The target here is a tail fiber protein from Azospirillum, perhaps only one domain of it. Phages commonly use tail fibers to recognize their host cells. The binder is a 92-residue miniprotein. All the structures and binding outcomes below are computed from predicted models; none is measured.

Target sequence: MLDSFFGQIALLAFDRVPKGFMKCEGQVLNYSIDKKFIPLYSLIGNRFGGNSARHEFNLPDLRGKSPVPEMCYMICVDGIYPEFDH

Starting design: SRKALMVLIIILIKGLTREEALEVMSFRNKVNLEKQRRLFRGEDPEKVAREALREVIEFLKSKGIKAEVEVSVFYNENGEQKEVELKGSSSQ

Computed backbone of the complex, before any changes:
């Protein structure tokens, strides 16, 4: 929690999603409607899909990629923003 | 201005029992965070991917755990989307 970076992917084994995270299930996010997603969009863009003309981008879909079915990968959507030069 | 750097590392482990997954979860998460941080600082994606794979495989072997590991790093270079994908197994 204290050192969560935007884009950090964690494997978790419980059904309560930590604050600042979302399950990696291919959700469509809209950064014009919800500007809190702008930093993550700047880091992953439309790599995993989405309609950029509508300001949409997708999270990765990692369902079925966990070690066991009851665990899931989650991505930090609200965290520490990495420093970029310029 | 510069283009924003896009970089993301994804570390997947498959073939674990529930007990094994719980045992390795914290280590996998620690490696993912540390490697993501290094990528944000501009380290070479292929180098980081190889080190991530090696460290996870070594940890699994140290615990006697058999599993498959896949490491992918997604990044932009010269305006093009690129990917490094490495796979490995801790099988004995």
């Amino acid at each position: 929690m204290l050192d969560s970076f935007f884009g950090q992917i964690a494997l978790l084994a419980f059904d309560r999603v930590p604050k600042g995270f979302m399950k990696c299930e291919g959700q469509v996010l809209n950064y014009s409607i919800d500007k809190k997603f702008i930093p993550l969009y700047s880091l992953i863009g439309n790599r995993f899909g989405g309609n950029s003309a509508r300001h949409e981008f997708n999270l990765p879909d990692l369902r079925g990629k966990s070690p066991v079915p009851e665990m899931c990968y989650m991505i930090c959507v609200d965290g520490i923003y990495p420093e970029f030069d310029h | 201005s510069r283009k924003a750097l896009m970089v993301l590392i994804i570390i997947l482990i498959k073939g674990l029992t529930r007990e094994e997954a719980l045992e390795v979860m914290s280590f996998r998460n620690k490696v993912n965070l540390e490697k993501q941080r290094r990528l944000f600082r501009g380290e070479d994606p292929e180098k980081v991917a190889r080190e991530a794979l090696r460290e996870v495989i070594e940890f699994l072997k140290s615990k006697g755990i058999k599993a498959e590991v896949e490491v992918s790093v997604f990044y932009n270079e010269n305006g093009e989307q690129k990917e490094v994908e490495l796979k490995g197994s801790s099988s004995q």

In the starting model, the binder meets the target mainly through its first strand and first helix. On the strand, L8 packs on the target's G7, I9 and F48, I10 on L62, and L12 on K65 and Y73, while the backbone of I13 hydrogen-bonds to Y73. On the helix, A21, L22 and M25 cover a greasy stretch that includes P67, M71, L11 and L12. R28 and N29 use their side chains to hydrogen-bond to the target's backbone, at I9 and L11 respectively. R18 forms a salt bridge with E70, and farther along, L33, R37 and F40 reach Q8, F5, L43 and P82. At the edges, L5 and M6 sit near F84, L43, I44 and R47, and F74 and Q81 both rest on R47. This design is the first template.

## N29->K / N76->D

For the N29->K/N76->D variant, the interface with the target is predicted to bind far worse, so the template stays as it is. In the template, N29 lies in helix 1, packs on the target's A10 and L11, and hydrogen-bonds through its side chain to the backbone of L11. N76, in a loop, only grazes R47. The variant's model settles on no reliable placement, so its new contacts cannot be read. A plausible reason is that lysine, longer and charged, fits poorly where a compact, neutral asparagine sat, though the two changes are not separated.

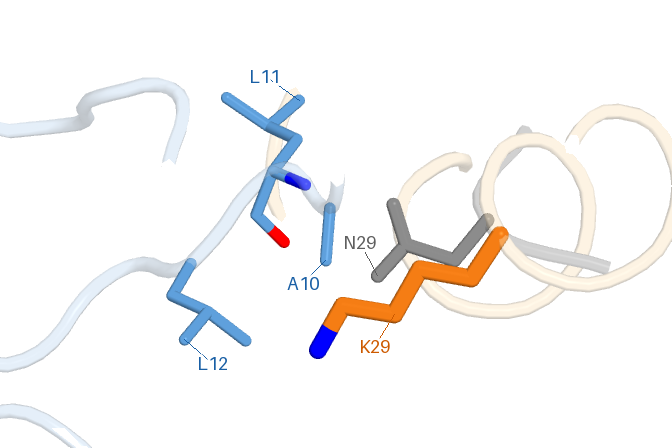
The N29->K change, laid onto the template's pose, with the old side chain in gray, the new one in orange and the target's A10, L11 and L12 in blue. Dashes in these pictures mark polar contacts in a single prediction; the description keeps to bonds found in a majority of the models.

## N29->I / R37->N

The N29->I/R37->N variant is expected to show far weaker binding than the template, which is kept. Position 29 now receives a greasy side chain, and R37, which packs on the target's F5 from farther along helix 1, becomes a shorter, neutral asparagine. Again the model gives no dependable pose. Isoleucine cannot form a side-chain hydrogen bond like the one N29 makes to L11, which may contribute. The loss of R37 could matter as well.

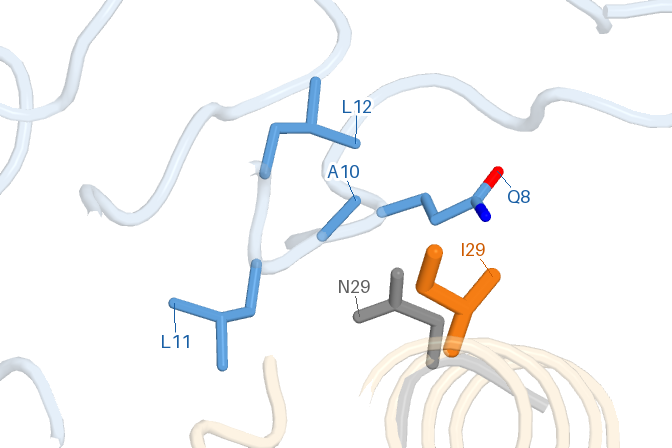
The N29->I change, laid onto the template's pose, with the target's Q8, A10, L11 and L12.

## I13->T / L22->F / F74->L

Predicted affinity for the I13->T/L22->F/F74->L variant goes down by a large margin, and the template does not change. The three template residues do different jobs: I13 gives a backbone hydrogen bond to the target's Y73, L22 packs on M71, and F74, in strand 2, packs on R47. With no trustworthy pose for the variant, the contacts cannot show which change does the harm. One possibility is that leucine at 74 gives up the flat aromatic ring that rests on R47.

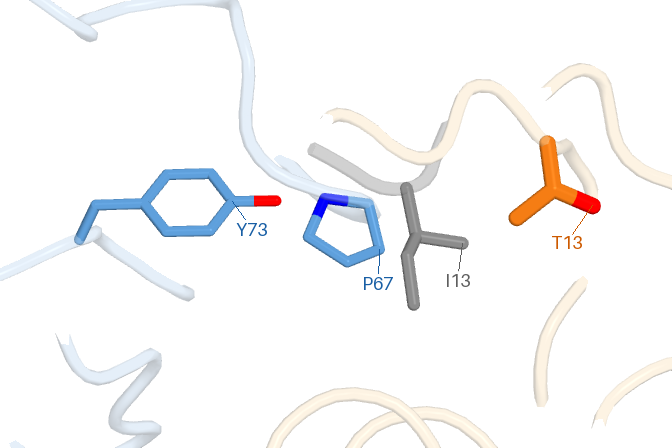
The I13->T change, laid onto the template's pose, with the target's P67 and Y73.

## M6->K / V7->P

For the M6->K/V7->P variant, the interface with the target is predicted to bind better, and it becomes the new template. M6 packs on the target's L43, I44 and R47; K6 keeps only L43. V7 has just a light touch on L43, and P7 has no lasting contact. Neighboring L5 gains packing on G45. On paper this is a modest loss of contact, so the contacts do not explain the gain, and the two changes cannot be credited separately.

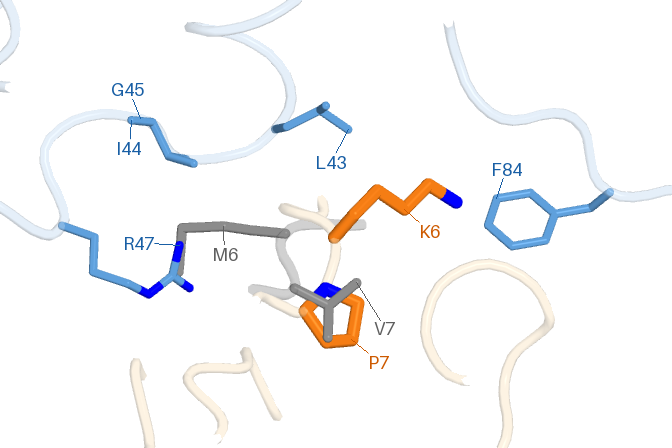
The M6->K and V7->P changes, with the target's L43, I44, G45, R47 and F84.

## R28->M / L33->I

The R28->M/L33->I variant is predicted to show much weaker binding than the template, so it is set aside. R28, in the middle of helix 1, hydrogen-bonds through its side chain to the backbone of the target's I9 and packs on L11 and Y73. M28 retains only L11. I33 stays on Q8 but loses the F5 contact that L33 has in the template. Elsewhere, the binder's I10 leaves I9 and N29 leaves L11. The likeliest reason is that methionine, being nonpolar, cannot replace arginine's hydrogen bond, but the change at 33 may share the blame.

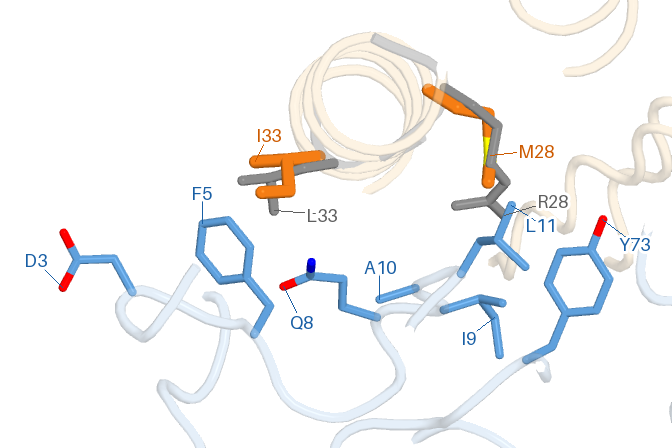
The R28->M and L33->I changes, with the target's D3, F5, Q8, I9, A10, L11 and Y73.

## K3->R / R28->E / R41->Y

Predicted affinity for the K3->R/R28->E/R41->Y variant goes down sharply, and the template stands. Position 3 has no lasting contact with the target before or after, and position 41 packs on F84 either way. The visible difference is at 28: E28 still packs on L11 and hydrogen-bonds to Y73, but the bond to the backbone of I9 is gone. Reversing the charge at this position probably hurts, though the changes were made together.

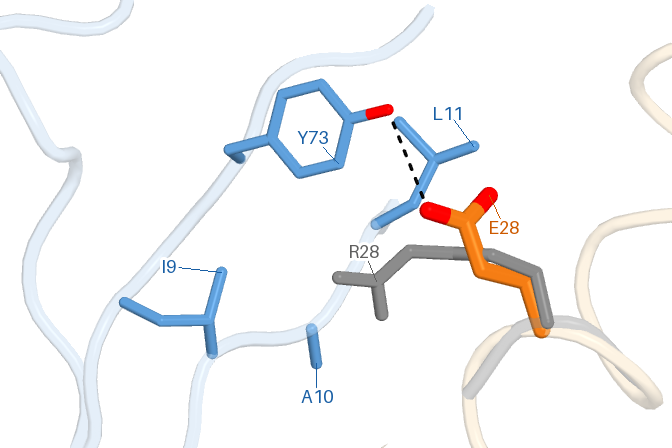
The R28->E change, with the target's I9, A10, L11 and Y73.

## L33->K

For the L33->K variant, the interface with the target is predicted to bind better, and the change is carried into the template. L33 packs on the target's F5 and Q8 from helix 1. K33 keeps both contacts and adds a salt bridge to D3, along with a side-chain hydrogen bond to D3's backbone. The backbone of Y75 also picks up a hydrogen bond to R47, while I10 drops its packing on I9. Since this is a single change, the predicted gain belongs to it, and the likely reason is lysine's positive charge beside an acidic residue.

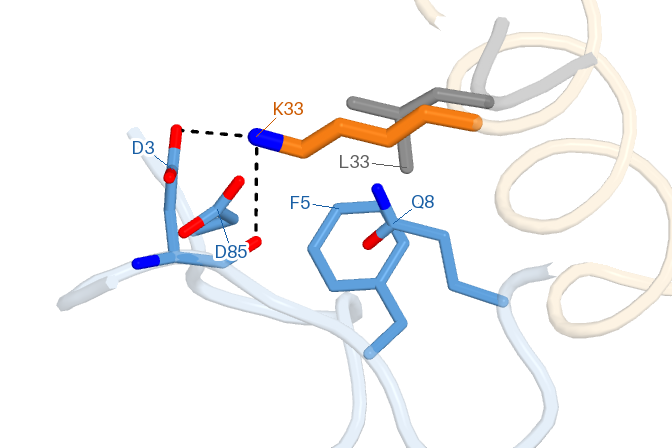
The L33->K change, with the target's D3, F5, Q8 and D85.

## R18->P

The R18->P variant is expected to show far weaker binding than the template, which remains in place. R18 sits early in helix 1. It made a salt bridge with the target's E70 in the starting model, but in the current template it only skims V68 and E70. The variant has no reliable pose. Proline removes a positive charge near an acidic residue, which probably costs something, but so light a contact does not fully account for so large a drop.

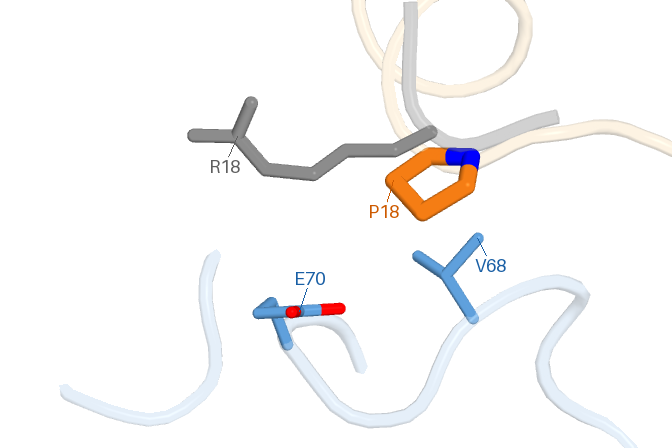
The R18->P change, laid onto the template's pose, with the target's V68 and E70.

## I11->V

Predicted affinity for the I11->V variant stays about the same, and the template is left unchanged. I11, in strand 1, makes only slight contact with the target's Y73, and V11 does likewise. Around it, L5 loses I44 and G45, and I10 trades L62 for I9. Valine is only slightly smaller than isoleucine and just as greasy, which fits the flat result.

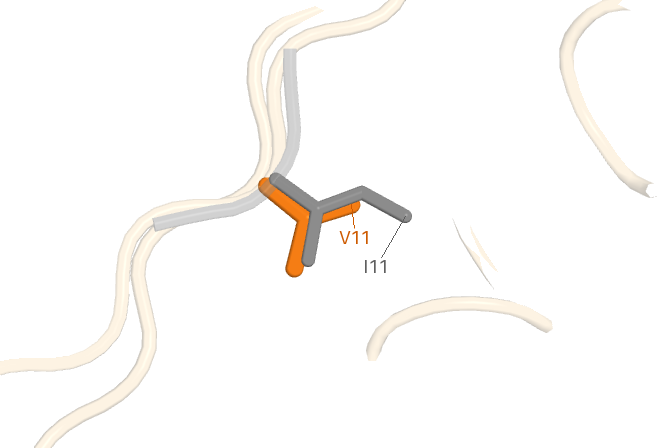
The I11->V change, with no target residue close enough to be drawn.

## I13->T / Q81->D

For the I13->T/Q81->D variant, the interface with the target is predicted to bind worse, so the template is retained. T13 still makes the backbone hydrogen bond to Y73, which does not depend directly on the side chain. Q81 packs on the target's R47 from a loop, whereas D81 hardly meets it, despite the opposite charges. N76 also loses a hydrogen bond to R47 and L5 its packing on G45, while A21 gains P67. The weaker hold around R47 in the model is a reasonable explanation, but threonine's smaller, more polar side chain may count too.

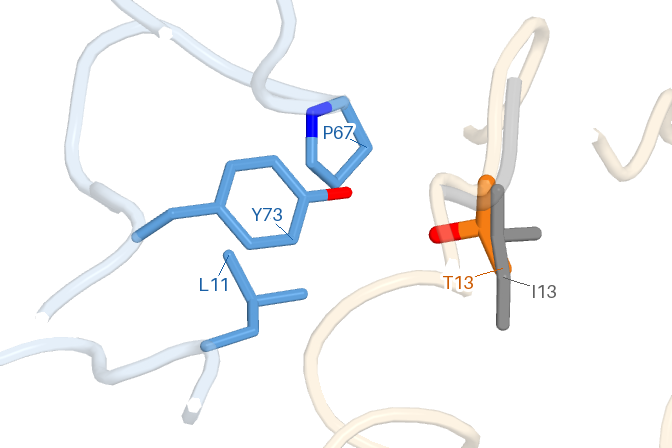
The I13->T change, with the target's L11, P67 and Y73.

## F74->Y

The F74->Y variant is predicted to show binding on par with the template, which is not replaced. F74 packs on the target's R47 and F48, and so does Y74. The only loss seen is I10's packing on L62. Tyrosine keeps the aromatic ring and adds a hydroxyl, which seems to make little difference here.

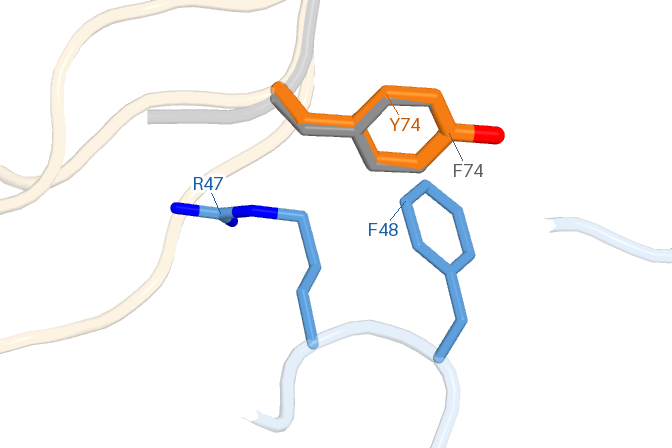
The F74->Y change, with the target's R47 and F48.

## I10->N / N32->Q / Q81->R

Predicted affinity for the I10->N/N32->Q/Q81->R variant goes down by a wide margin, and the template holds. In the template, I10 packs on the target's L62, N32 on I9, and Q81 on R47. No trustworthy pose emerges for the variant. Polar asparagine is a poor replacement for isoleucine against a greasy leucine, which may be part of the problem, but nothing separates it from the other two changes.

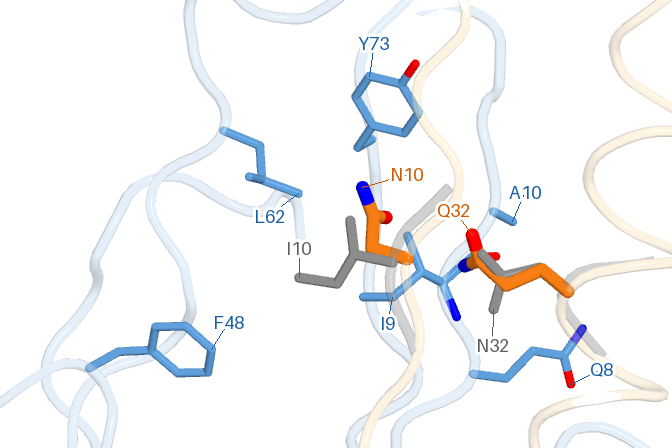
The I10->N and N32->Q changes, laid onto the template's pose, with the target's Q8, I9, A10, F48, L62 and Y73.

## L8->I / E58->D / Y75->A

For the L8->I/E58->D/Y75->A variant, the interface with the target is predicted to bind better, and all three changes enter the template. L8 packs on the target's G7 and F48; I8 packs on I44 instead. Position 58, in helix 2, has no lasting contact either way. A75 keeps the hydrogen bond to R47, as expected of a bond made by the backbone. I10 regains I9, and A21 gains P67. These added greasy contacts may help, but the credit cannot be divided among the three changes.

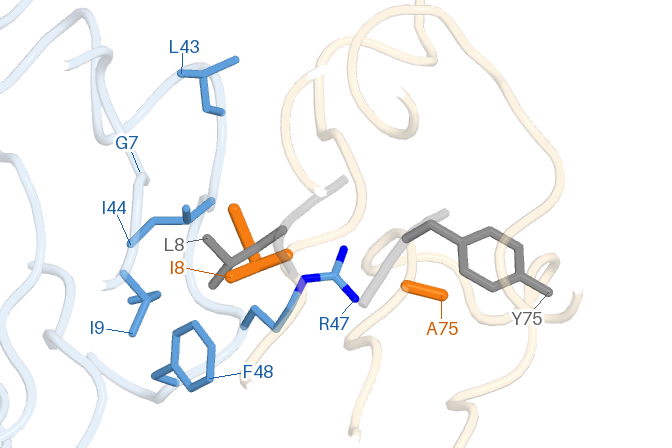
The L8->I and Y75->A changes, with the target's G7, I9, L43, I44, R47 and F48.

## I9->M / K33->A / F74->W

The I9->M/K33->A/F74->W variant is expected to show weaker binding than the template, which is kept. The contacts hardly move: position 9 of the binder still just brushes the target's I9, A33 still packs on F5 and Q8, and W74 keeps both its backbone hydrogen bond to R47 and its packing on R47 and F48. F40 even gains F84. Alanine does remove lysine's length and charge, a possible cause, although the salt bridge to D3 is already absent from this template's model.

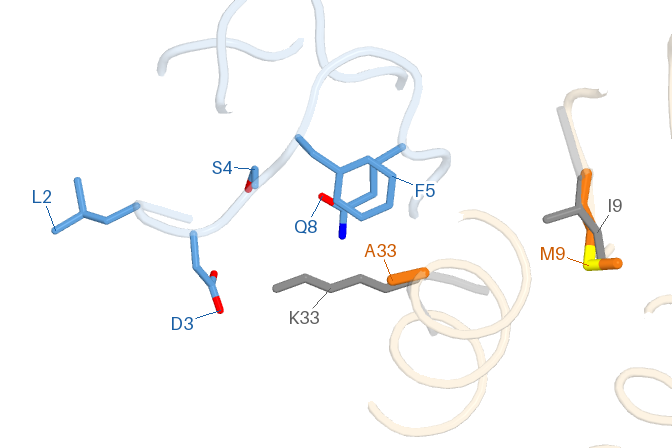
The I9->M and K33->A changes, with the target's L2, D3, S4, F5 and Q8.

## I13->W

Predicted affinity for the I13->W variant goes down, and the template is unchanged. The backbone hydrogen bond from position 13 to the target's Y73 disappears, and W13 only lightly touches K65, P67 and Y73. I11 picks up a backbone bond to Y73, while L5 loses L43. Tryptophan's bulk probably disturbs how the strand sits, and here the change stands alone.

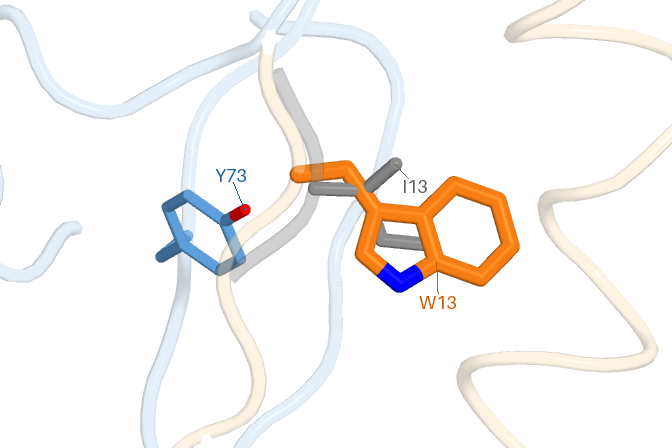
The I13->W change, with the target's Y73.

## I13->W / L22->F

For the I13->W/L22->F variant, the interface with the target is predicted to bind worse, so the template again stays. W13 now packs on P67, F22 packs on E70 as well as M71, I11 bonds to Y73 through its backbone, and F40 gains F84. The bond from position 13 is still missing. The extra contacts do not bring a better prediction, and excess bulk at 13 remains the likeliest reason.

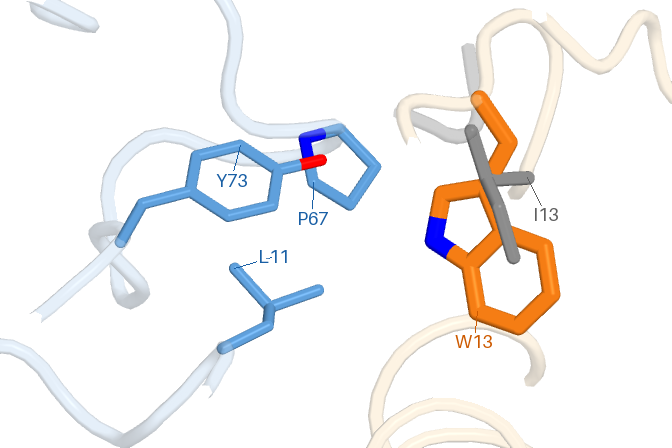
The I13->W change in the variant that also carries L22->F, with the target's L11, P67 and Y73.

## The final design

The best design overall is the template that came out of the L8->I/E58->D/Y75->A variant. It carries six changes from the start: M6->K, V7->P, L8->I, L33->K, E58->D and Y75->A. It is predicted to bind far better than the starting design.

Final design: SRKALKPIIIILIKGLTREEALEVMSFRNKVNKEKQRRLFRGEDPEKVAREALREVIDFLKSKGIKAEVEVSVFANENGEQKEVELKGSSSQ

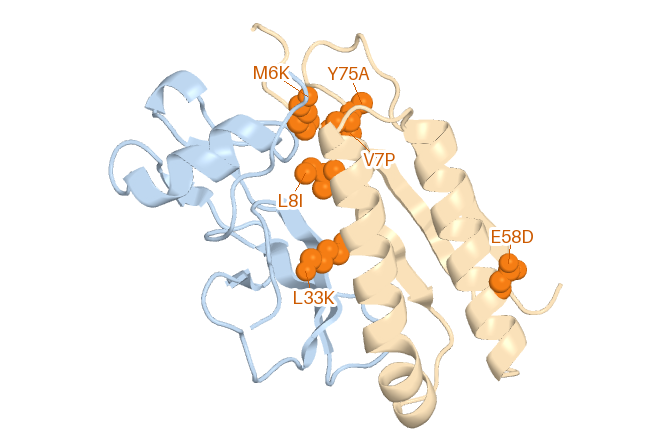
The whole final complex, with the target in pale blue, the binder in pale orange and the side chains that differ from the start as orange spheres.

## What this target wants from a binder

The predictions favor a greasy first strand. I10 and L12 pack on the target's I9, L62, K65 and Y73, and I13 bonds to Y73 through its backbone. Position 13 appears to want a medium-sized, greasy side chain: tryptophan lowers the prediction on its own, and threonine does so in company. Position 11, which hardly touches the target, accepts valine.

Helix 1 appears to want greasy residues at 21, 22 and 25, facing P67, M71, L11 and L12, with polar ones beside them. R28 and N29 hydrogen-bond to the target's backbone, and every variant that replaces either is predicted to be far worse, though always alongside other changes. R18 near E70 is best kept, and proline there should be avoided.

Farther along the helix, lysine at 33 is the clearest single gain in the predictions. It packs on F5 and Q8 and can reach the acidic D3, although the final model does not show that salt bridge. At the other edge, around R47, an aromatic residue at 74 looks useful: tyrosine matches phenylalanine, while leucine and tryptophan appear only in combinations predicted to be worse. Glutamine at 81 is the safer choice over aspartate or arginine, with the same reservation. Position 75 holds R47 through its backbone, so alanine suffices.

Lysine at 6 with proline at 7, and isoleucine at 8, belong to favorable combinations whose separate effects are unknown. Above all, the predictions advise against judging a change by its number of contacts alone.